The starting design was a 93-residue minibinder of three helices, set against a largely helical DUF507 domain-containing protein.

Target sequence: MMLSDEKITHTSHILFNSLINKGLIKLKVEEQEVRREIKRSFIQALKIGESIDEVVRRKLQSFSKKVVEGSPEWNILYKKFFEEEEKKRFGR

Starting binder: MFEKRLKKIFQKMLKELRKEFKKKGSSEEIRKEKEEAALMLRILYFILLRLHKVTVGIEPSEDFILQIAKELAKIEPSAKHLIPVIKKVFAEE

The predicted pose of the binder on its target:
């Protein structure tokens, strides 16, 4: 799924309204700030995934033995390194 | 305490999500589906973490996390994968 800035903004408004209408959250600040934090949550989640992908691709490119992107060997290594990096970011 | 508890819960959820998708195989479609579910997991994590600072009512409990995941799933269907994962993680505690 692709999340454009417009879709993220729209989705953030819908989610905010749902959480308030169902009584799942109550505001401590103005509602605009809460909606902004929801939007930031989407953006942060996307940026972390992009950051992990970038680190893993750089690691694979540094190998003295070249592995062709898309090959079975590349896919195995990519998956392994991605999971290792993702764990580091949750596993502190 | 909230941040540490939430992080621990979501680390277990990520492990369980990977286990569930390993059972489904390794086709390109399954790989994309897993990536989308993992994105939804990260979104849910940051929603809870960030909203805890600016709202009242955020709890690191099974019932509350499920309710938020279900609301997210109404908008982003890939989040439906998180529901059985949440239940499994809390069933093991």
């Amino acid at each position: 799924m692709m999340l454009s800035d417009e879709k993220i903004t729209h989705t953030s408004h819908i989610l905010f309204n749902s959480l308030i209408n169902k009584g799942l959250i109550k505001l401590k600040v103005e509602e605009q700030e809460v909606r902004r934090e929801i939007k930031r949550s989407f953006i942060q989640a996307l940026k972390i995934g992009e950051s992990i992908d970038e680190v893993v691709r750089r690691k694979l490119q540094s190998f003295s033995k070249k592995v062709v992107e898309g090959s079975p060997e590349w896919n195995i290594l990519y998956k392994k390194f991605f999971e290792e990096e993702e764990k580091k970011r949750f596993g502190r | 305490m909230f941040e540490k508890r939430l992080k621990k819960i979501f680390q277990k959820m990520l492990k369980e999500l990977r286990k569930e998708f390993k059972k489904k195989g390794s086709s390109e479609e399954i790989r994309k589906e897993k990536e989308e579910a993992a994105l939804m997991l990260r979104i849910l994590y940051f929603i809870l973490l960030r909203l805890h600072k600016v709202t009242v009512g955020i709890e690191p409990s099974e019932d509350f996390i499920l309710q938020i995941a279900k609301e997210l799933a109404k908008i982003e269907p890939s989040a439906k994968h998180l529901i059985p994962v949440i239940k499994k993680v809390f069933a093991e505690e």

The binder's second helix lay along the target helix bearing Glu37, Ser41 and Ala45. Its first helix reached target Glu86 and Phe90, and its third covered target Leu15, Leu19 and Leu24. Every structure and effect described here was computed, not measured. Each mutant was made from the best design so far, the incumbent, and compared with it.

The first mutant, F10G with S27G and L39Y, brought a predicted gain in binding. Binder Leu39 had rested on target Ala45 and Leu46. Tyrosine kept both, reached Met1 and Leu3, and hydrogen-bonded to the backbone of Phe42. The glycines made little or no contact, so the tyrosine was the likeliest cause, though it was not tested alone. All three replacements passed into the incumbent.

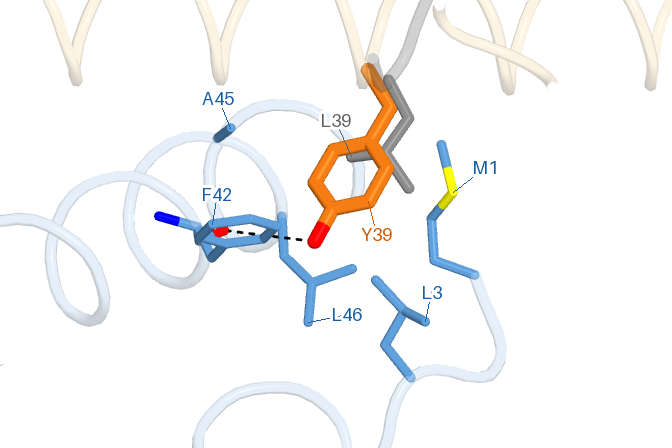
L39Y beside target Met1, Leu3, Phe42, Ala45 and Leu46, with the old side chain gray, the new orange and the target's residues blue. Dashes in these pictures mark polar contacts in a single prediction; the text follows the consensus of the predictions, so the two can differ.

With R31K, V54I and I75M, predicted binding fell sharply. Binder Val54 had packed against target Val29, Val34 and Glu37, and binder Ile75 against Thr11, Ile14 and Leu15, while position 31 only grazed the target. The mutant could not be placed reliably, so its contacts offered no explanation.

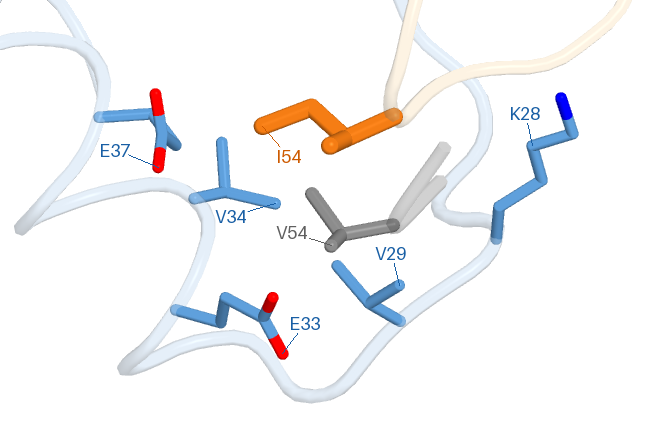
V54I with target Val29, Val34 and Glu37.

Applied to the incumbent, E36D and F46A disfavored binding in the prediction. Binder Asp36 improved the contact with target Met1. However, the ring of binder Phe46 had spread over target Ser41, Gln44, Ala45, Ile48 and Arg92, and alanine retained only Ser41. That lost packing probably outweighed the addition.

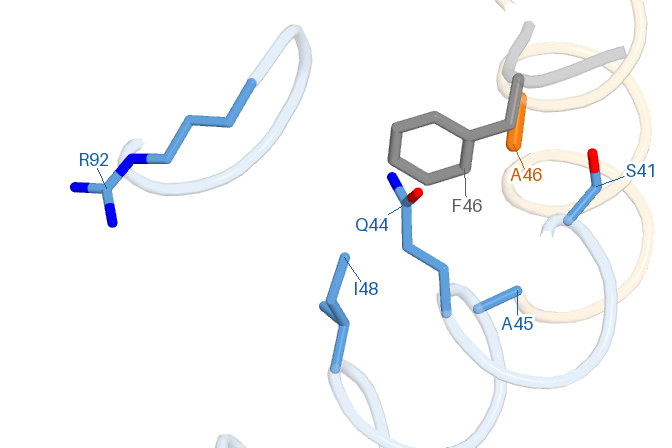
F46A with target Ser41, Gln44, Ala45 and Ile48.

Following Y39E, V54F and F64R, the binder was expected to bind less tightly. Its Glu39 put a charge in a nonpolar patch and gave up target Leu3, Ala45 and the hydrogen bond to Phe42. Its Phe54 exchanged target Val34 for Glu33, and its Arg64 traded packing on target Leu24 for a bond to that residue's backbone. Each sacrificed hydrophobic contact.

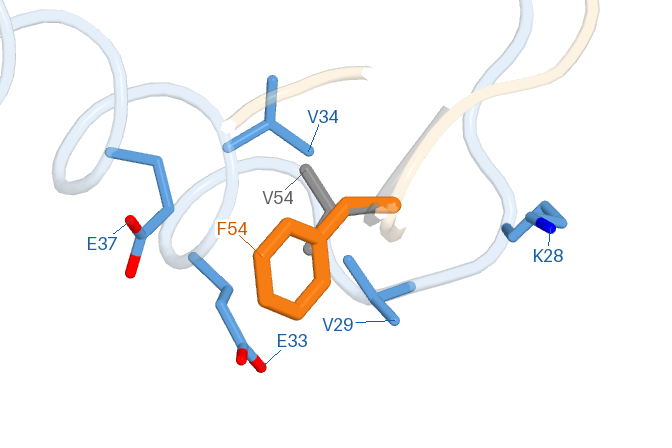
V54F with target Val29, Glu33, Val34 and Glu37.

The mutant carrying R42K and R50L greatly underperformed the incumbent in modelled binding. Binder Arg42 had formed a salt bridge with target Glu86 and a hydrogen bond to the Ala45 backbone; binder Arg50 had paired with Glu37 and bonded to Gln44. All four links vanished and the binder shifted. Lysine preserved the charge at 42, but apparently could not match arginine's reach and multiple hydrogen-bond donors.

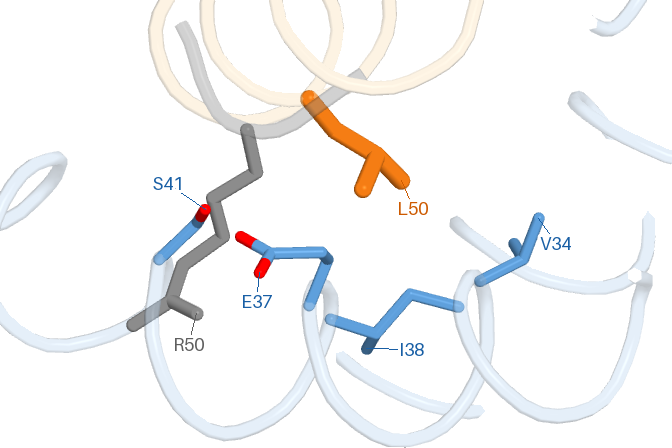
R50L near target Glu37, Ile38 and Ser41, with the old binder laid onto the new pose.

With E35K and V56F present, the predicted hold on the target stayed about the same. Binder Lys35 found target Phe82, and binder Phe56 added packing on Lys26 and Leu27. The backbone bond from position 56 to target Lys26 persisted, suggesting that the main chain mattered more there than the side chain. Neither replacement was retained.

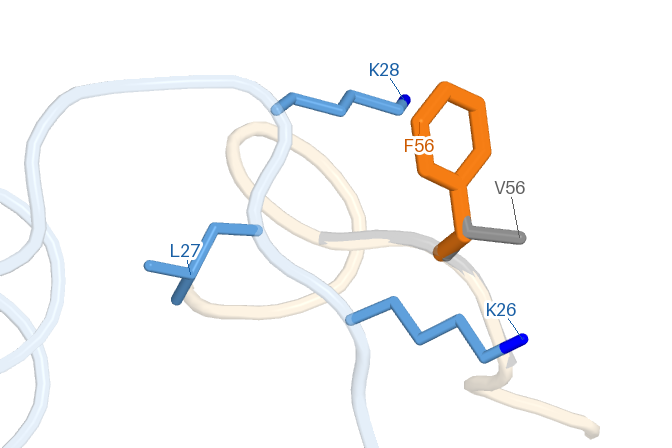
V56F with target Lys26, Leu27 and Lys28.

The predicted outcome of Y39F, Y45I and V54D was a large loss. Without a hydroxyl, binder Phe39 lacked the bond to target Phe42, and it also left Leu3. Binder Ile45 kept target Phe90 but lost Gly91. Binder Asp54 abandoned target Val34 and set a negative charge near Glu33 and Glu37, where repulsion was likely.

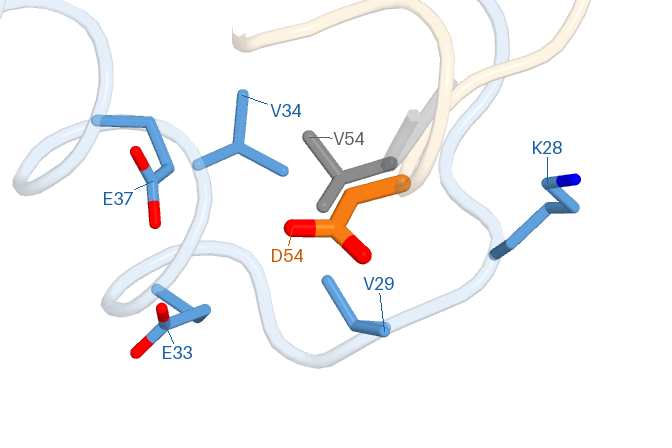
V54D with target Val29, Glu33, Val34 and Glu37.

K7R with Y39W reduced predicted engagement of the target. Arginine at binder position 7 packed on target Phe90 and Gly91, where lysine had made only a glancing contact. Tryptophan, however, lost target Met1 and the bond to Phe42. A larger ring seemed a poor substitute for tyrosine's hydroxyl.

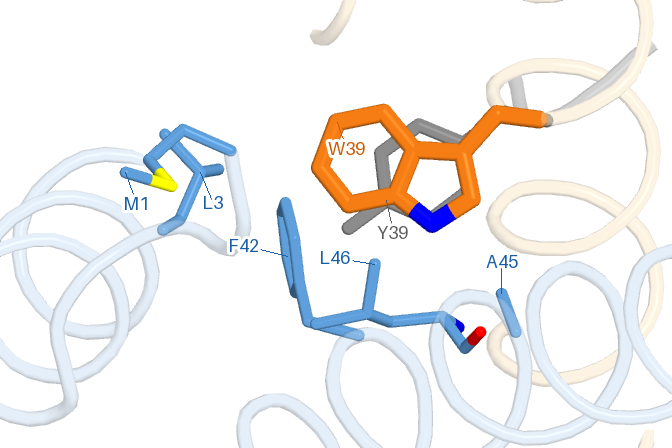
Y39W with target Met1, Leu3, Phe42, Ala45 and Leu46.

Together, E35K, R42M and T55M strongly disfavored binding in the model. Binder Lys35 made no lasting contact, and binder Met55 added target Leu27 to the threonine's partners, Ile25 and Val34. Binder Met42 packed on target Ile48 and Phe90 but could bond with neither Glu86 nor the Ala45 backbone, which was probably the main cost.

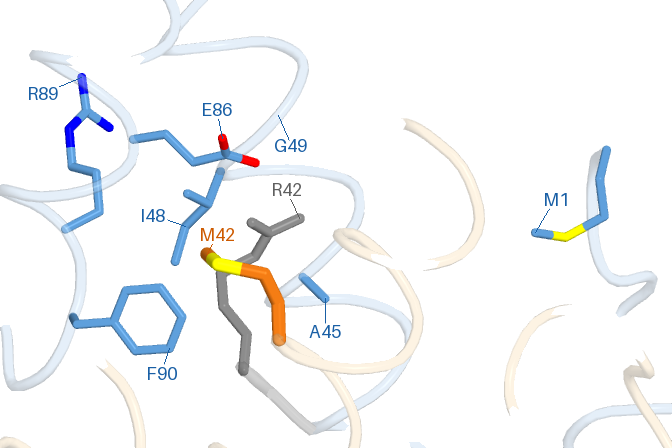
R42M with target Ala45, Ile48, Glu86 and Phe90.

After R50V and E76I, the binder was predicted to bind far less tightly. Its Ile76 settled on target Thr11, which glutamate had only brushed. Its Val50 touched target Glu37 but could not pair with the charge or reach Gln44. Nearby, binder Ile47 lost its backbone bond to target Ser41 and binder Leu51 left Ile38, so the disturbance appeared to spread along the helix.

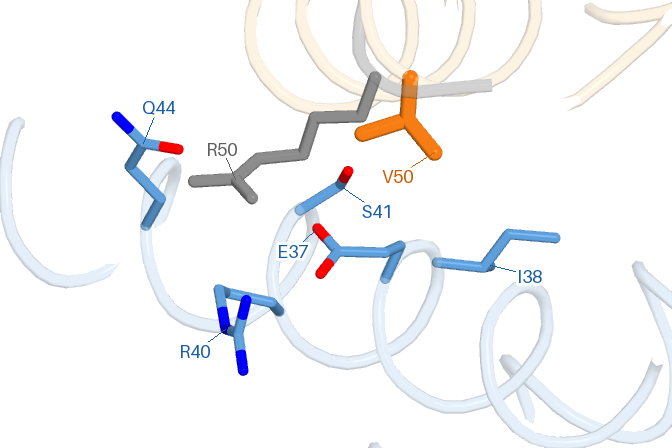
R50V with target Glu37, Arg40, Ser41 and Gln44.

The R50L and T55G mutant fell far short of the incumbent in predicted affinity. Leucine again offered packing on target Glu37 and Ile38 in place of polar bonds, and binder residues 46 and 47 lost their backbone bonds to target Ser41. Glycine removed the side chain that had rested on target Ile25 and Val34. Either replacement could have contributed.

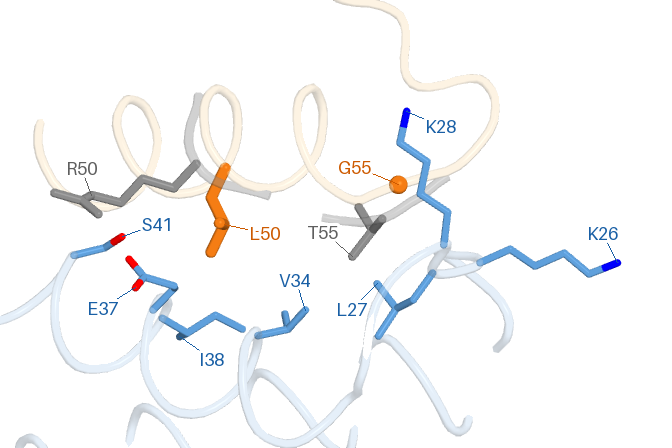
R50L and T55G with target Lys26, Val34, Glu37, Ile38 and Ser41.

With I47V, G57E and Q67F, the modelled grip loosened. Binder Val47 kept the backbone bond to target Ser41 and gained Leu15, while binder Glu57 found no stable partner. Binder Phe67 extended from target Leu24 to Ser18, Leu19 and Lys22. Binder Phe64 lost Leu24 and binder Thr55 lost Val34, but with gains alongside these losses, the contacts did not clearly explain the result.

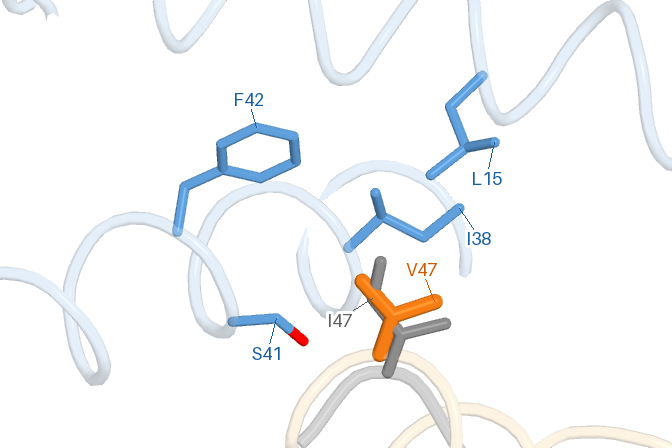
I47V with target Leu15, Ile38, Ser41 and Phe42.

For H52Y with E71F, the prediction was a large loss. Position 52 went from a marginal contact to none that lasted. Binder Glu71 had hydrogen-bonded to target Ser18 and formed a salt bridge with Lys22; phenylalanine could do neither and lay against Thr11, Ile14, Leu15 and Ser18. Binder Leu14 also came away from target Glu86 and Phe90, suggesting effects across the interface.

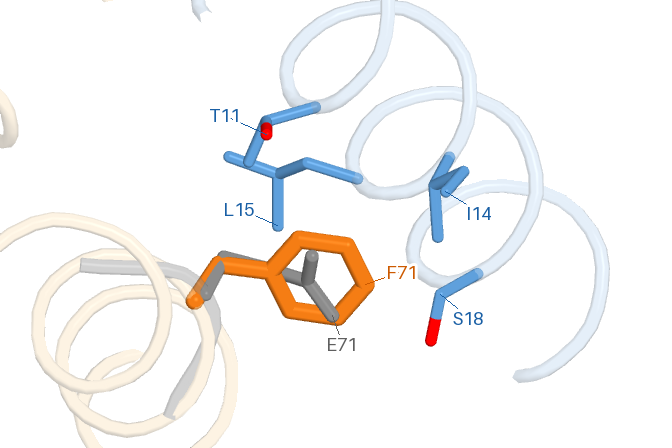
E71F near target Thr11, Ile14, Leu15 and Ser18, with the old binder laid onto the new pose.

Computed engagement was reduced by R50V with E71Q. Binder Gln71 preserved the hydrogen bond to target Ser18 but, being neutral, not the salt bridge to Lys22. Binder Val50 again lacked arginine's links to target Glu37 and Gln44. The loss was milder than in the earlier R50V mutant, so the cost of removing the glutamate's charge alone remained uncertain.

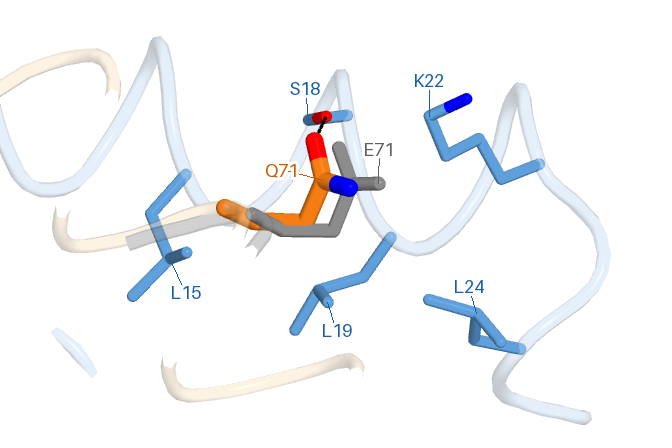
E71Q with target Ser18, Leu19, Lys22 and Leu24.

Introducing Y39W, T55I and I75F heavily disfavored predicted binding. Binder Ile55 kept the threonine's partners, but the binder as a whole moved. Its Trp39 left the tyrosine's site for target Ile48, Phe82, Glu86 and Phe90, and its Phe75 left target Ile14 and Leu15 for residues including Ile8, Phe42 and Leu46. The two larger rings may not have fitted the original arrangement together.

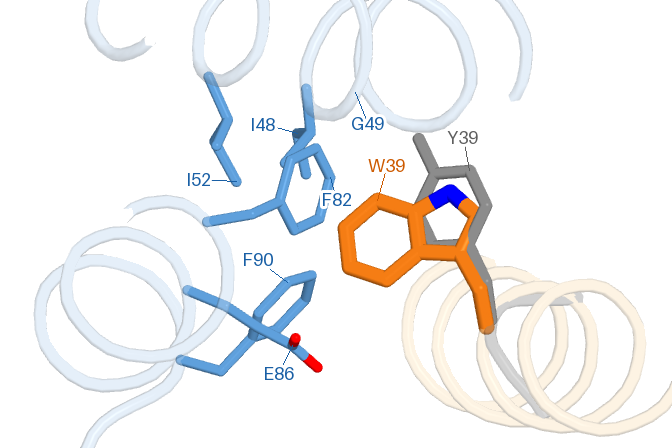
Y39W near target Ile48, Phe82, Glu86 and Phe90, with the old binder laid onto the new pose.

Following E36M, R42N and E71A, binding was expected to be much weaker. Binder Met36 had no steady partner. Binder Asn42 touched only target Phe90, and binder Ala71 only Leu15. Their salt bridges to target Glu86 and Lys22 were gone and the binder slid, consistent with those pairs having held it in register.

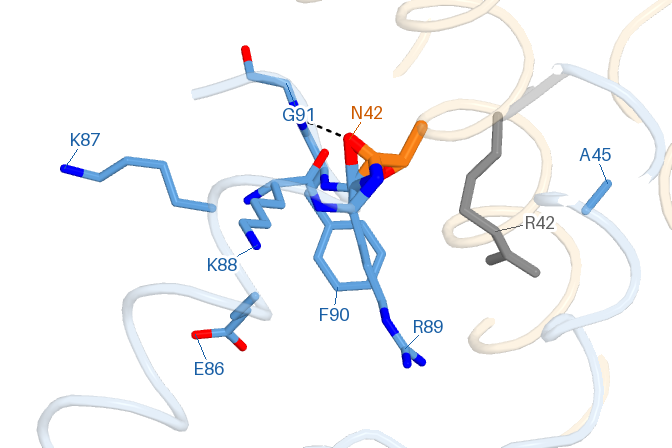
R42N with target Ala45, Glu86 and Phe90.

The mutant with R42N, V54Y and E71S performed far below the incumbent in the prediction. Binder Ser71 hydrogen-bonded to target Lys22 and binder Asn42 packed on Ala45, but these short, neutral side chains restored neither salt bridge. Binder Tyr54 lost target Val34, as phenylalanine and aspartate had at that position.

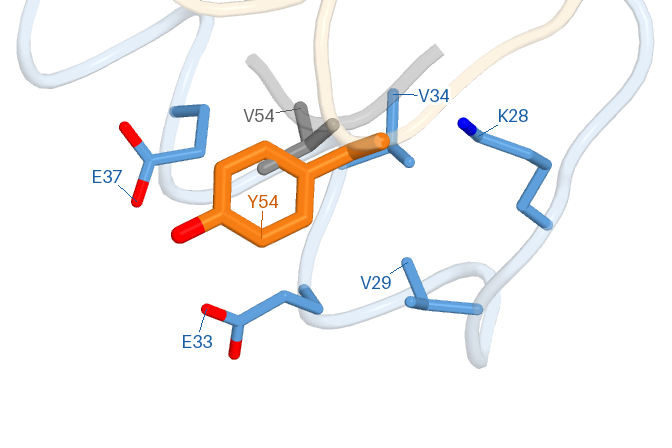
V54Y with target Val29, Val34 and Glu37.

With K34F and V56E, the predicted hold tightened. Binder Phe34 gave up lysine's salt bridge to target Glu83 and packed on Phe82 and Glu83. Binder Arg18 moved its salt bridge from target Glu86 to Glu83. Binder Glu56 kept the backbone bond to target Lys26 and the packing on Lys28, with no new salt bridge. Aromatic packing was a plausible source of the gain, although the replacements were not separated. Both were retained.

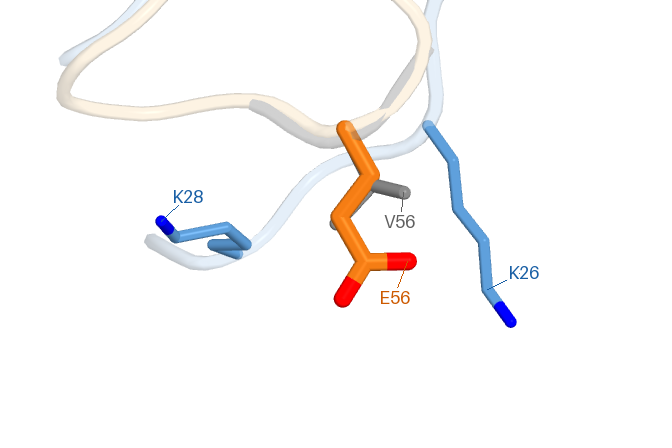
V56E with target Lys26 and Lys28.

This mutant was the best overall. It carried F10G, S27G, K34F, L39Y and V56E, had a confidently modelled interface, and was predicted to bind better than the starting design. Its Tyr39 still packed on target Ala45 and Leu46, although the additional contacts first seen there were no longer evident.

Final binder: MFEKRLKKIGQKMLKELRKEFKKKGSGEEIRKEFEEAAYMLRILYFILLRLHKVTEGIEPSEDFILQIAKELAKIEPSAKHLIPVIKKVFAEE

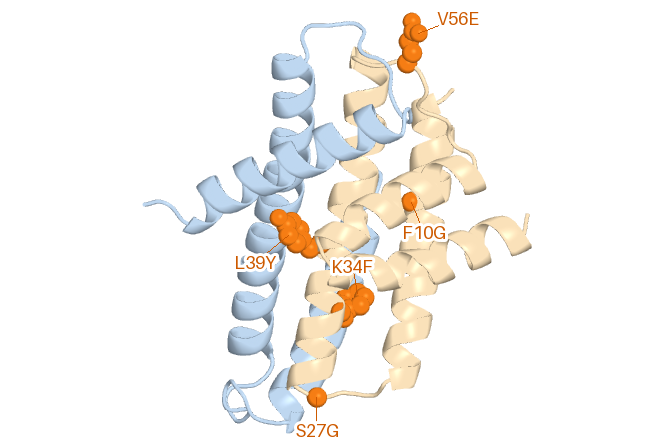
The final complex, with the target pale blue, the binder pale orange and side chains that differ from the start as orange spheres.

The predictions favored a binder that met this target's charges with long, oppositely charged side chains: Arg42 for target Glu86 and the Ala45 backbone, Arg50 for Glu37 and Gln44, and Glu71 for Lys22 and Ser18. Every mutant that altered one of these fared worse, though always with other replacements present.

Around those anchors, the favored designs placed tyrosine at 39 against target Ala45 and Leu46, phenylalanine at 46 across Ser41 to Ile48, and phenylalanine at 34 on Phe82. They kept compact Val54 and Thr55 near target Val29 and Ile25, and Ile75 on Ile14 and Leu15. Position 56 tolerated varied side chains while its backbone stayed bonded to target Lys26. The predictions argued against shortening or neutralizing the charged anchors, trimming Phe46, exchanging Tyr39, enlarging residues 54 or 75, and placing an acid at 54 beside target Glu33 and Glu37.